Redesigning a minibinder against a ketosynthase-family protein

The target is a ketosynthase family 3 (KS3) domain-containing protein from Pseudomonadota. Ketosynthases join small acyl units into longer carbon chains, as in fatty acid and polyketide synthesis. The binder is a minibinder of 64 residues.

Target sequence: MTEQCQRVLDISGPAATISTACSSSAKVFCTAYRYLAAGLCDAVVVGGIDCANEGFIYGFRSLGLLSSLPCRPWDRDRDGLSIGEAAGFALLERQPRGANSVALLGYGETSDSYHPTAPHPEGDGAVEAMRHALGIAGLRPEEIDYINLHGSSTPSNDQSEDHAILRVFGDTVPCSSTKSWTGHAQGAAGITEAILSILSLQNDVIPATLNTVALDPALRTRIVTQNVVHRLKHVLSNSFGFGGNNCTLIFGAAQ

Starting binder sequence: HDDFYIRILLLVMRVRARDGEEYIIAVNSYDDGGRWRNRVRTYRVRDGRVTPAELPEEFEFIPR

A model of the two together, with the target as the first chain:
Amino acid sequence: MTEQCQRVLDISGPAATISTACSSSAKVFCTAYRYLAAGLCDAVVVGGIDCANEGFIYGFRSLGLLSSLPCRPWDRDRDGLSIGEAAGFALLERQPRGANSVALLGYGETSDSYHPTAPHPEGDGAVEAMRHALGIAGLRPEEIDYINLHGSSTPSNDQSEDHAILRVFGDTVPCSSTKSWTGHAQGAAGITEAILSILSLQNDVIPATLNTVALDPALRTRIVTQNVVHRLKHVLSNSFGFGGNNCTLIFGAAQ
Amino acid sequence: HDDFYIRILLLVMRVRARDGEEYIIAVNSYDDGGRWRNRVRTYRVRDGRVTPAELPEEFEFIPR
Repeated sequence: MTEQCQRVLDISGPAATISTACSSSAKVFCTAYRYLAAGLCDAVVVGGIDCANEGFIYGFRSLGLLSSLPCRPWDRDRDGLSIGEAAGFALLERQPRGANSVALLGYGETSDSYHPTAPHPEGDGAVEAMRHALGIAGLRPEEIDYINLHGSSTPSNDQSEDHAILRVFGDTVPCSSTKSWTGHAQGAAGITEAILSILSLQNDVIPATLNTVALDPALRTRIVTQNVVHRLKHVLSNSFGFGGNNCTLIFGAAQ
Repeated sequence: HDDFYIRILLLVMRVRARDGEEYIIAVNSYDDGGRWRNRVRTYRVRDGRVTPAELPEEFEFIPR
């Protein structure tokens, strides 16, 4: 894998490949950052892939997490996630390679051992992950222009994440869930949403949250329900896995 | 803090639109005169065949 990627990408020097099929693929960015910061390599290919299969579908359904309708993050009538299929690959390196480059500015990884398949109701692990990422990036909360939520459309995730967003950012930062476009790509969700967040930065677009027609009145996060063209400098991406494995990434435009 | 720069190599998503058809959306980056650009390609998936297509105008992602 690594040698073939170096040949195809025309790069040389120490390199590594980090991928996952069954865990949060946002964490591969954290590992890549640490490898680069430690001087172990000059470039890292990160990636993740996942496909829908009967095992995943039956597993999520048996836990009551799967909706029979398209998911609707933050909607009052949300009842679960939709399964998606995706593959994503990115290269992280020390030097910018042209204009419109995007940097990984910060990351946070935390675990909350509250419940195997449900998040802490107050979002404690998510708060810690977002604050760590801000700290590494050297940013204040008000400097985040857009948050790509985990936003899985389960009642418990969206409530927990809403609490976490409000505790760190208040109710002014525009947020959306790209899972309303792609579904939940399981182990590939983190890499997929990171790439979509990078595309948001490169194109100055906040993607809408689809299918959400009546916001849950108990939730207060500012949810974007139409595409918005707006200059973006810093974008945050959340991925919350089973077992309370939380990962937050912060990307910035190279300018 | 160290900043590390990211290039999108590939993103591929399989989605189902409101029209009931399935699509593959592929995104990659390329260098255009010293500036990164993104190329998007869309394919319809039907009966095991993948052919170039355009997304319908009224499009709603309905994940599998």

The site on the target combines strands and helices. One target strand runs from E85 to E93, and V102 to L105 lie on another. Helical residues nearby include Y33, L36, I195, I198 and L199, with W181 further along. Much of this surface is greasy, but E85, E93, R94 and R97 add charge. Strand 1 of the binder, roughly residues 4 to 17, pairs by backbone hydrogen bonds with the target strand and also reaches V102 and L104.

Structures and outcomes here are all computed, and no effect on binding has been tested in an experiment. Each round makes its replacements in the working design, the best found so far. They are kept together if predicted affinity rises, and otherwise all are dropped.

Problem 1. I6 and L9 both lie in strand 1 of the starting design. I6E puts a negative charge in place of a greasy side chain, while L9M keeps a greasy one. What happens?

Solution. Predicted affinity falls sharply, so the working design is unchanged. I6 packs against the target's F29, L92, L104, I198 and F251, and E6 keeps only L92 and I198. M9 leaves the target's F89 strand for I195, I198 and L199, contacts that the binder's I8 gives up. Charge probably sits badly in the greasy surroundings of position 6, though the two replacements are not separated.

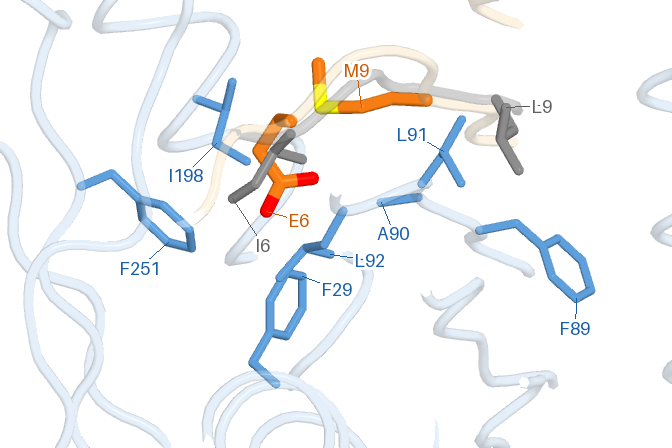
I6E and L9M in close-up, with the old side chains gray, the new ones orange and target residues including F29, L92, I198 and F251 blue. Dashes in these pictures mark polar contacts in a single prediction; the text goes by what most predictions agree on, which may be fewer bonds.

Problem 2. Now I6Y brings in a larger, aromatic side chain, L9T a small polar one, and R64V removes a positive charge from the tail end of the binder. Does the trio help?

Solution. Again there is a sharp fall in predicted affinity. Y6 keeps every contact of I6 and adds A90 and V102. T9, however, loses L9's backbone hydrogen bonds with F89 and most of its packing, and V64 loses the salt bridge R64 made with the target's E85. Tyrosine may also be too bulky for position 6, but the round cannot say which change costs most.

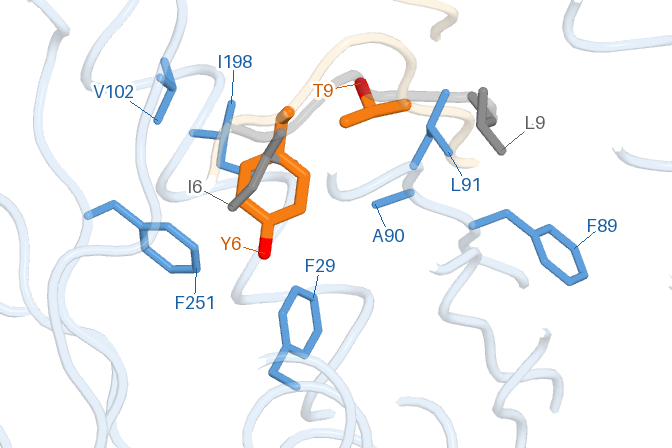
Close-up of I6Y and L9T beside target residues including F29, F89, A90, V102 and F251.

Problem 3. F4R, R7L and R14N all fall in strand 1. The first adds a positive charge and the other two each remove one. Which way does the prediction move?

Solution. Predicted affinity falls, and the three are dropped. F4 packs on the target's Y33, L36, A37 and R94, of which R4 retains Y33 and L36. L7 does gain packing on E93 and R97. At position 14 the backbone pairing with E85 survives and N14 hydrogen-bonds to E85, but the salt bridge is gone. Uncharged asparagine cannot restore it, which may be part of the cost.

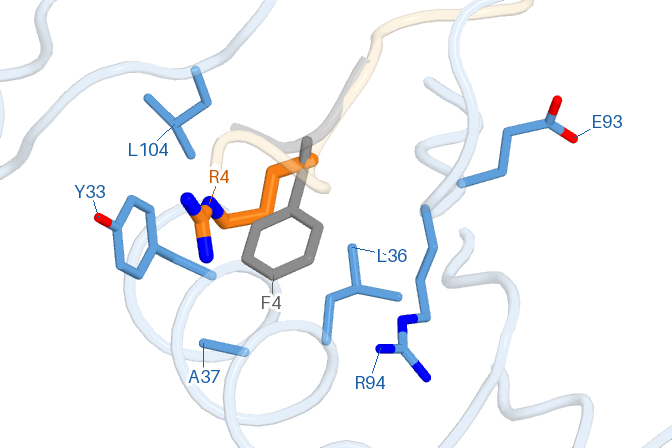
Close-up of F4R with target residues including Y33, L36, A37 and R94.

Problem 4. Three replacements at the edges come next: D3I in the leading loop, R35V in strand 3 and R64Y at the last residue. Do they matter?

Solution. Predicted affinity stays level, so nothing is carried forward. D3 only grazes the target, and so does I3. R35's packing on A99 and N100 shrinks to a light touch on A99 from V35. R64's salt bridge with E85 gives way to a hydrogen bond from Y64 to the same residue, which may be why this loss of charge is tolerated.

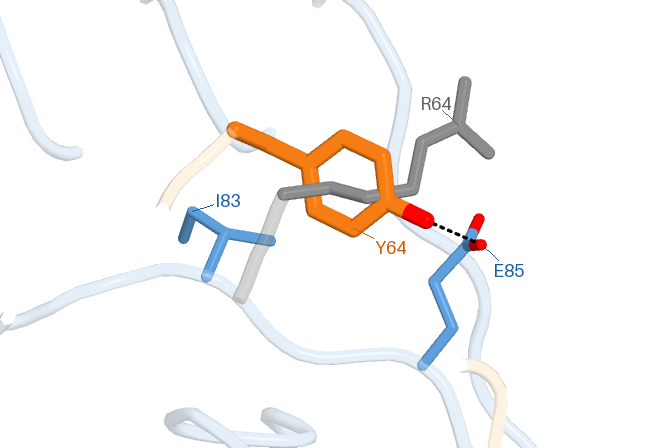
Close-up of R64Y near the target's I83 and E85.

Problem 5. Position 6 is changed again, this time to a long, positively charged side chain by I6R, alongside L10Y in the same strand. Does the opposite charge to glutamate fare differently?

Solution. It does not: predicted affinity falls sharply. R6 loses the backbone hydrogen bonds with V102 and all of I6's firm packing, only skimming L91 and L92. Y10 keeps L10's backbone pairing with F89, while the neighboring I8 swings from I195, I198 and L199 to L91. A charged side chain of either sign seems ill suited to these greasy surroundings, although L10Y shares the round.

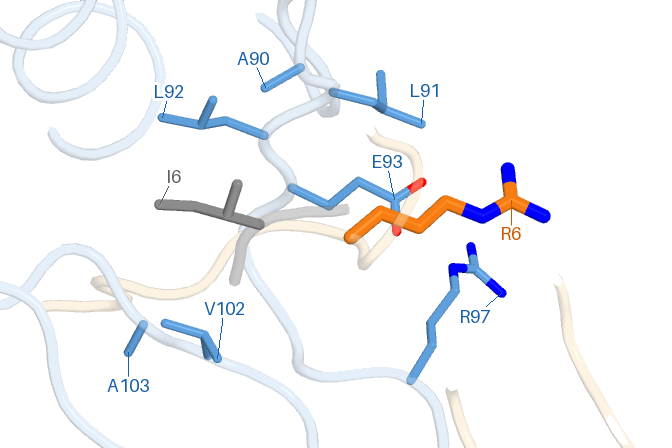
Close-up of I6R with target residues including L91, L92, E93, R97 and V102.

Problem 6. Y5M swaps an aromatic side chain for a flexible greasy one, and I8V trims a greasy side chain slightly. Both are in strand 1. What is the effect?

Solution. There is no real change in predicted affinity, and the working design stands. M5 keeps the backbone pairing with E93 but packs only on P96 and S101, where Y5 reaches R94, Q95, P96, A103 and A254. V8 keeps I195 and loses I198 and L199. Elsewhere the binder's D2 gains a salt bridge with the target's R94, which may offset those losses.

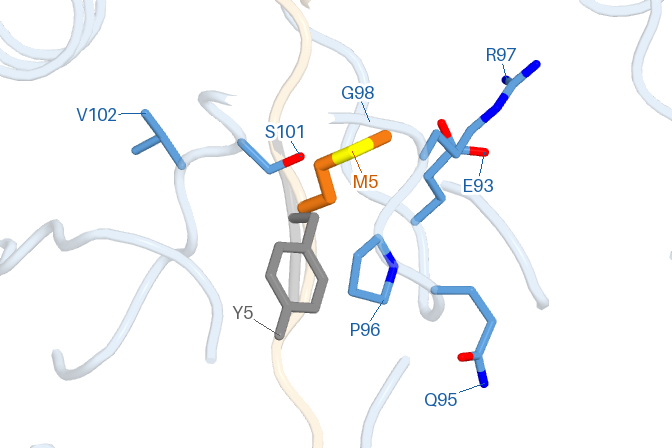
Close-up of Y5M with target residues including E93, Q95, P96 and S101.

Problem 7. H1G strips the first residue of its side chain, L9W puts a large aromatic in strand 1, and R64V returns in this new company. Is the bigger side chain at position 9 useful?

Solution. Predicted affinity falls. W9 keeps its backbone pairing with F89 and its packing on the target's L9, F89 and L91, but loses V45 and A90. V64 trades the salt bridge with E85 for packing on A52 and I83. Position 1 merely grazes the target in both versions, and W36 loses a backbone hydrogen bond with A99. Tryptophan may be too large for position 9, though it is not tested alone.

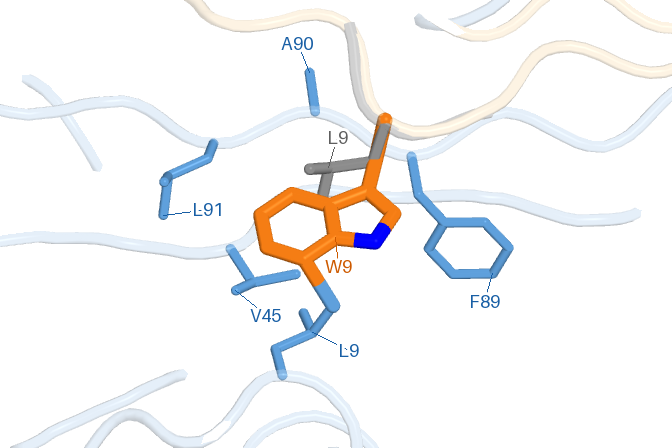
Close-up of L9W beside the target's L9, V45, F89, A90 and L91.

Problem 8. L11Y, in strand 1, adds an aromatic ring with a polar group. R35H alters strand 3, and F61L replaces an aromatic with a smaller greasy residue in the closing loop. Better or worse?

Solution. Worse, with a fall in predicted affinity. Y11 keeps T192 and I195 but loses L196, and H35 only brushes A99. L61 packs on T182 instead of W181, the residue F61 touches. The lost greasy contact with W181 is a plausible contributor, but three positions changed at once.

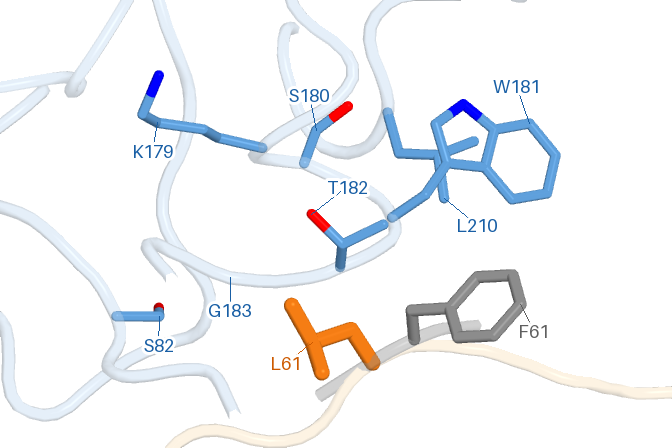
Close-up of F61L with target residues including S180, W181, T182 and L210.

Problem 9. Strand 1 takes three replacements: R7K keeps the charge, L11I keeps the greasiness, and M13R exchanges a greasy side chain for a charged one. Can the new arginine find partners?

Solution. It can, yet predicted affinity falls. R13 hydrogen-bonds to the backbone of the target's E85 and T182 and packs on A86 and T182. K7 keeps L91 and gains E93, while I11 matches L11's contacts with T192, I195 and L196. Next door, however, R14 loses its backbone hydrogen bond with E85. The new polar contacts may not repay that disturbed pairing.

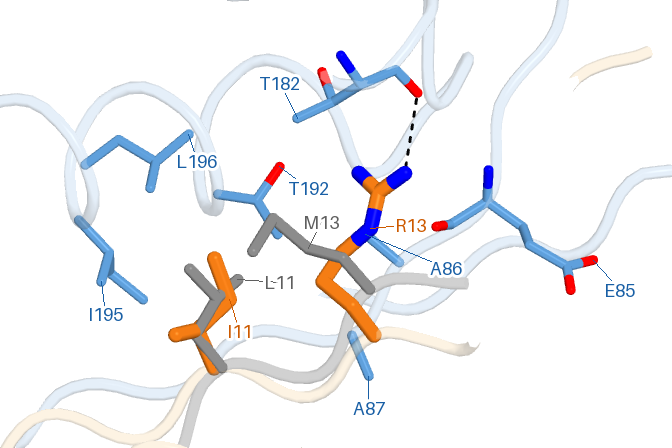
Close-up of L11I and M13R with target residues including E85, A86, T182, I195 and L196.

Problem 10. R7E reverses a charge in strand 1, close to the target's R97, and F61I puts a branched greasy residue where the phenylalanine was. What does the pair do?

Solution. Predicted affinity is essentially unchanged, so neither is kept. E7 holds the backbone pairing with L91 and packs on R97, where opposite charges should be more comfortable than R7's like charge. I61 retains W181 and adds S82, S180, T182 and G183. Against these gains, W36 loses its backbone hydrogen bonds with A99 and R35 its packing there.

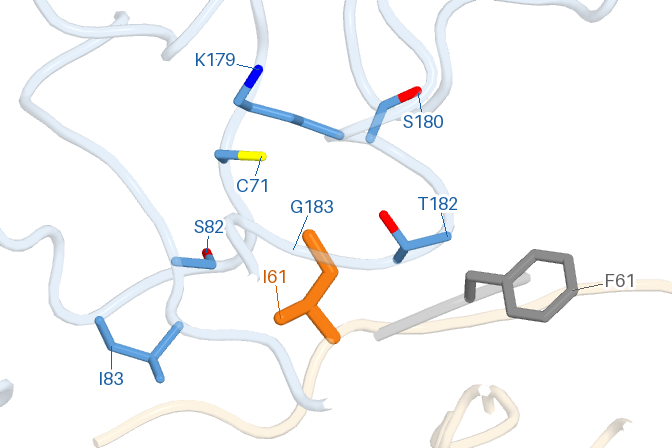
Close-up of F61I, with the old binder laid onto the new pose, near target residues including S82, S180, T182 and G183.

Problem 11. F4W and L9W place two large aromatics in strand 1, and R35T shortens a side chain in strand 3. Does the added bulk pay?

Solution. Predicted affinity falls, leaving the working design as it was. W4 keeps Y33, L36, R94 and the backbone pairing with L104, exchanging A37 for E93. W9 packs only on the target's L9 and F89, losing V45, A90 and L91, and T35 barely meets A99. Tryptophan's size again looks like a poor match for position 9, with the same caution about shared rounds.

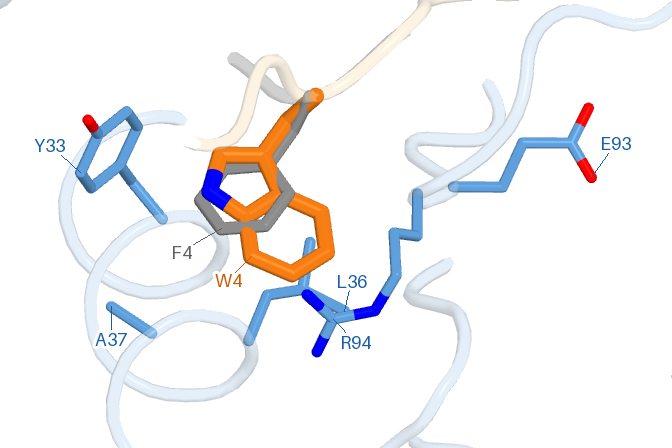
Close-up of F4W with the target's Y33, L36, A37, E93 and R94.

Problem 12. The end of strand 1 and the loop after it have no steady contact with the target. A17D and R18E make both positions negative. Can replacements out here count?

Solution. Predicted affinity rises, and both become part of the working design. D17 just grazes the target's L210, and E18 packs on it. The side chain of R14 gains a hydrogen bond to the backbone of I83, and M13 shifts from T182 to W181 and L196, while V27 loses L199. These modest contacts do not fully explain the gain, nor does the round divide it between the two.

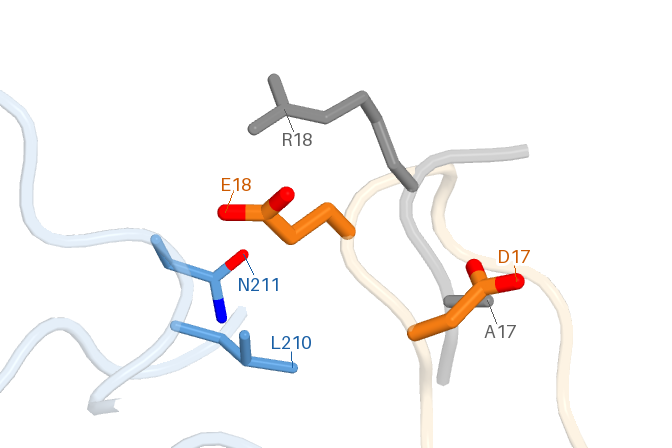
Close-up of A17D and R18E, with the old binder laid onto the new pose, near the target's L210 and N211.

Problem 13. With D17 and E18 in place, H1R adds a positive charge at the start of the chain and F61P puts a rigid, non-aromatic residue in the closing loop. What follows?

Solution. Predicted affinity falls. R1 does well locally, packing on A137 and hydrogen-bonding to its backbone. But F61 now packs on W181, L196, L199, V205 and P207 and makes a backbone hydrogen bond to N203, all of which P61 gives up for N227. E58 also loses its backbone hydrogen bond to N227. Proline probably cannot fill the phenylalanine's greasy role.

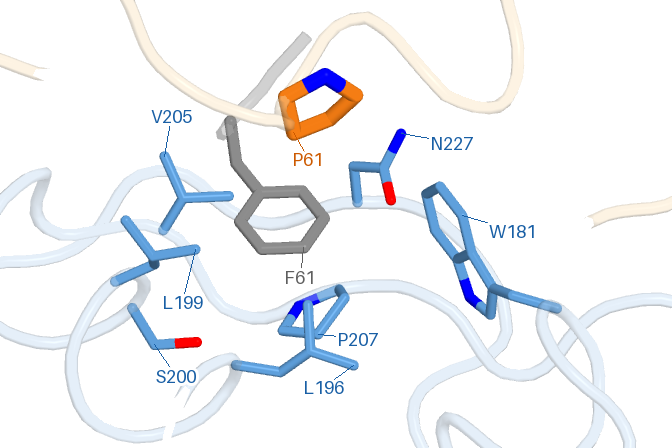
Close-up of F61P with target residues including W181, L196, V205, P207 and N227.

Problem 14. Y5T reduces a large aromatic to a small polar residue, and E18D shortens the newly added acid. Is either length or bulk needed?

Solution. Predicted affinity holds steady, and neither replacement is adopted. T5 keeps the backbone pairing with E93 and packs on P96 and S101. D18 only brushes L210 and N211, and R14 loses its hydrogen bond to the backbone of I83. In exchange, D3 packs on A254 and Q255 and hydrogen-bonds to the backbone of Q255, which may balance the account.

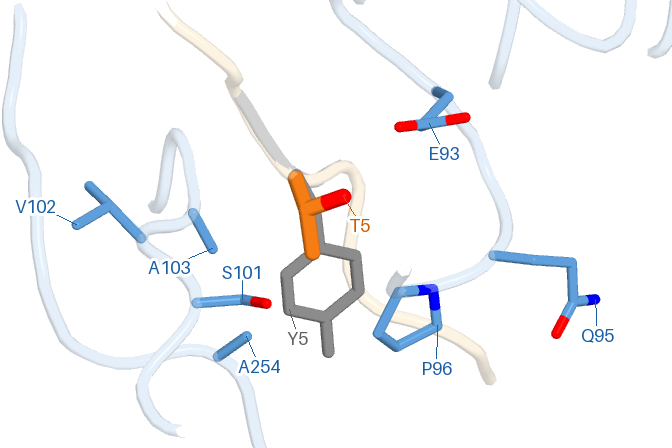
Close-up of Y5T with target residues including E93, P96, S101, A103 and A254.

Problem 15. Y5E sets a negative charge near the target's E93, I6A cuts a greasy side chain to a stub, and N38H enlarges a polar residue in strand 3. How does the sum come out?

Solution. Predicted affinity is about the same. E5 keeps its backbone pairing despite the like charge of E93, and its side chain hydrogen-bonds to the backbone of R97. A6 retains the backbone bonds with V102 but packs only on F251. H38 packs on L199 and hydrogen-bonds to Q202, both only grazed by N38. These polar gains may cover the packing lost at position 6.

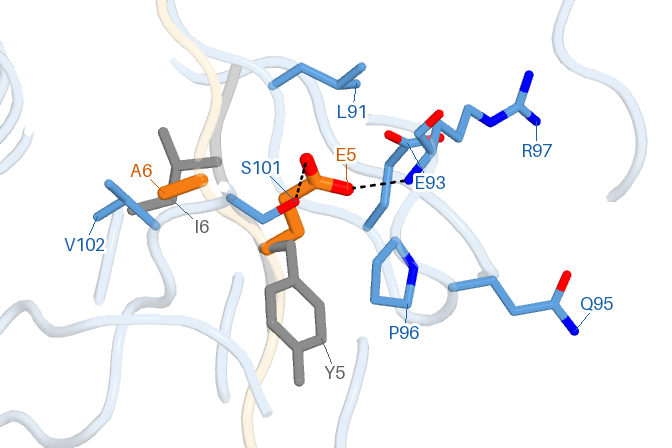
Close-up of Y5E and I6A with target residues including E93, P96, R97, S101 and V102.

Problem 16. I8T makes a greasy strand 1 residue polar, E18F turns the loop acid into an aromatic, and E58D shortens an acid in the closing loop. Does this mixture gain or lose?

Solution. Predicted affinity rises, and all three join the working design. T8 gives up I195, I198 and L199 but forms backbone hydrogen bonds with L91, while L9 picks up I195. F18 packs on W181 and A208 as well as E18's old partner L210. D58 keeps the backbone hydrogen bond to N227 and packs on W181. The aromatic F18 beside W181 is a likely contributor, but the round does not isolate it.

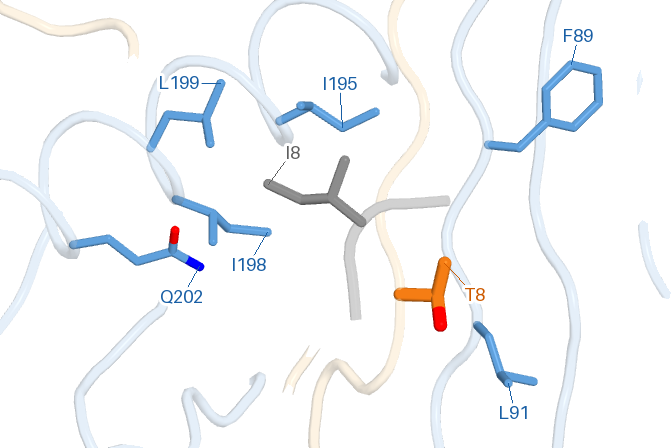
Close-up of I8T with target residues including L91, I195, I198 and L199.

Problem 17. D17E lengthens an acid, F59R replaces an aromatic with a positive charge, and E60K reverses a charge. The last two sit in the closing loop. What is the result?

Solution. Predicted affinity falls sharply, and the working design stays. R59 leaves W181 for L210. K60 loses E60's packing on V205 and side-chain hydrogen bond to N227, though its backbone now bonds to N227. E17 has no steady contact, and F18 loses W181 and A208. Removing the greasy aromatic at 59 probably hurts around W181, but the three changes are not separated.

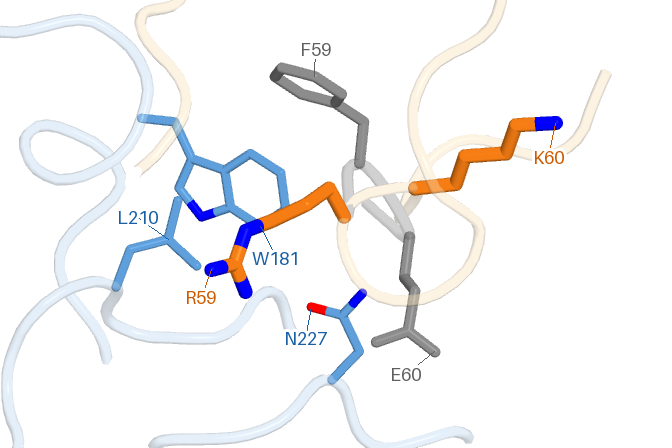
Close-up of F59R and E60K, with the old binder laid onto the new pose, near the target's W181, L210 and N227.

The best design overall is therefore the one from round 16. It differs from the start by I8T, A17D, R18F and E58D, and its predicted affinity is far higher.

Final binder sequence: HDDFYIRTLLLVMRVRDFDGEEYIIAVNSYDDGGRWRNRVRTYRVRDGRVTPAELPEDFEFIPR

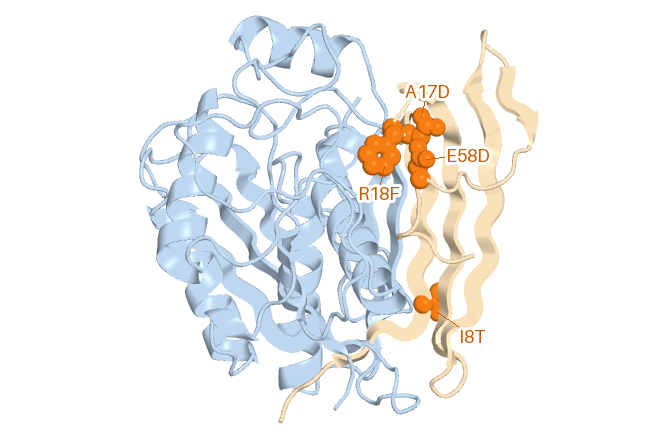
The whole final complex, target pale blue and binder pale orange, with the side chains that differ from the start as orange spheres.

What does this target want from a binder? The predictions favor a first strand that keeps its backbone pairing with E85 to E93, V102 and L104. Position 6 favors an uncharged side chain of modest size: glutamate, arginine and tyrosine all came with sharp falls, while alanine was tolerated in mixed company. Leucine is favored at 9, since methionine, threonine and tryptophan each appeared in losing rounds, and phenylalanine at 4, where arginine and tryptophan did. Position 14 favors arginine, which forms a salt bridge with E85. Positions 5 and 8 look more forgiving, and threonine at 8 belongs to the best design.

Around W181, the predictions favor greasy side chains at 18, 59 and 61, aromatic in the best design; at 61, isoleucine held level where leucine and proline lost. Acids at 58 and 60 accompany hydrogen bonds to N227, from the backbone at 58 and the side chain at 60. What to avoid, on this evidence, is charge at 6, tryptophan at 9, and replacements that pull the closing loop off W181. Most of these lessons come from rounds with several replacements, so they are best treated as leads to test one at a time.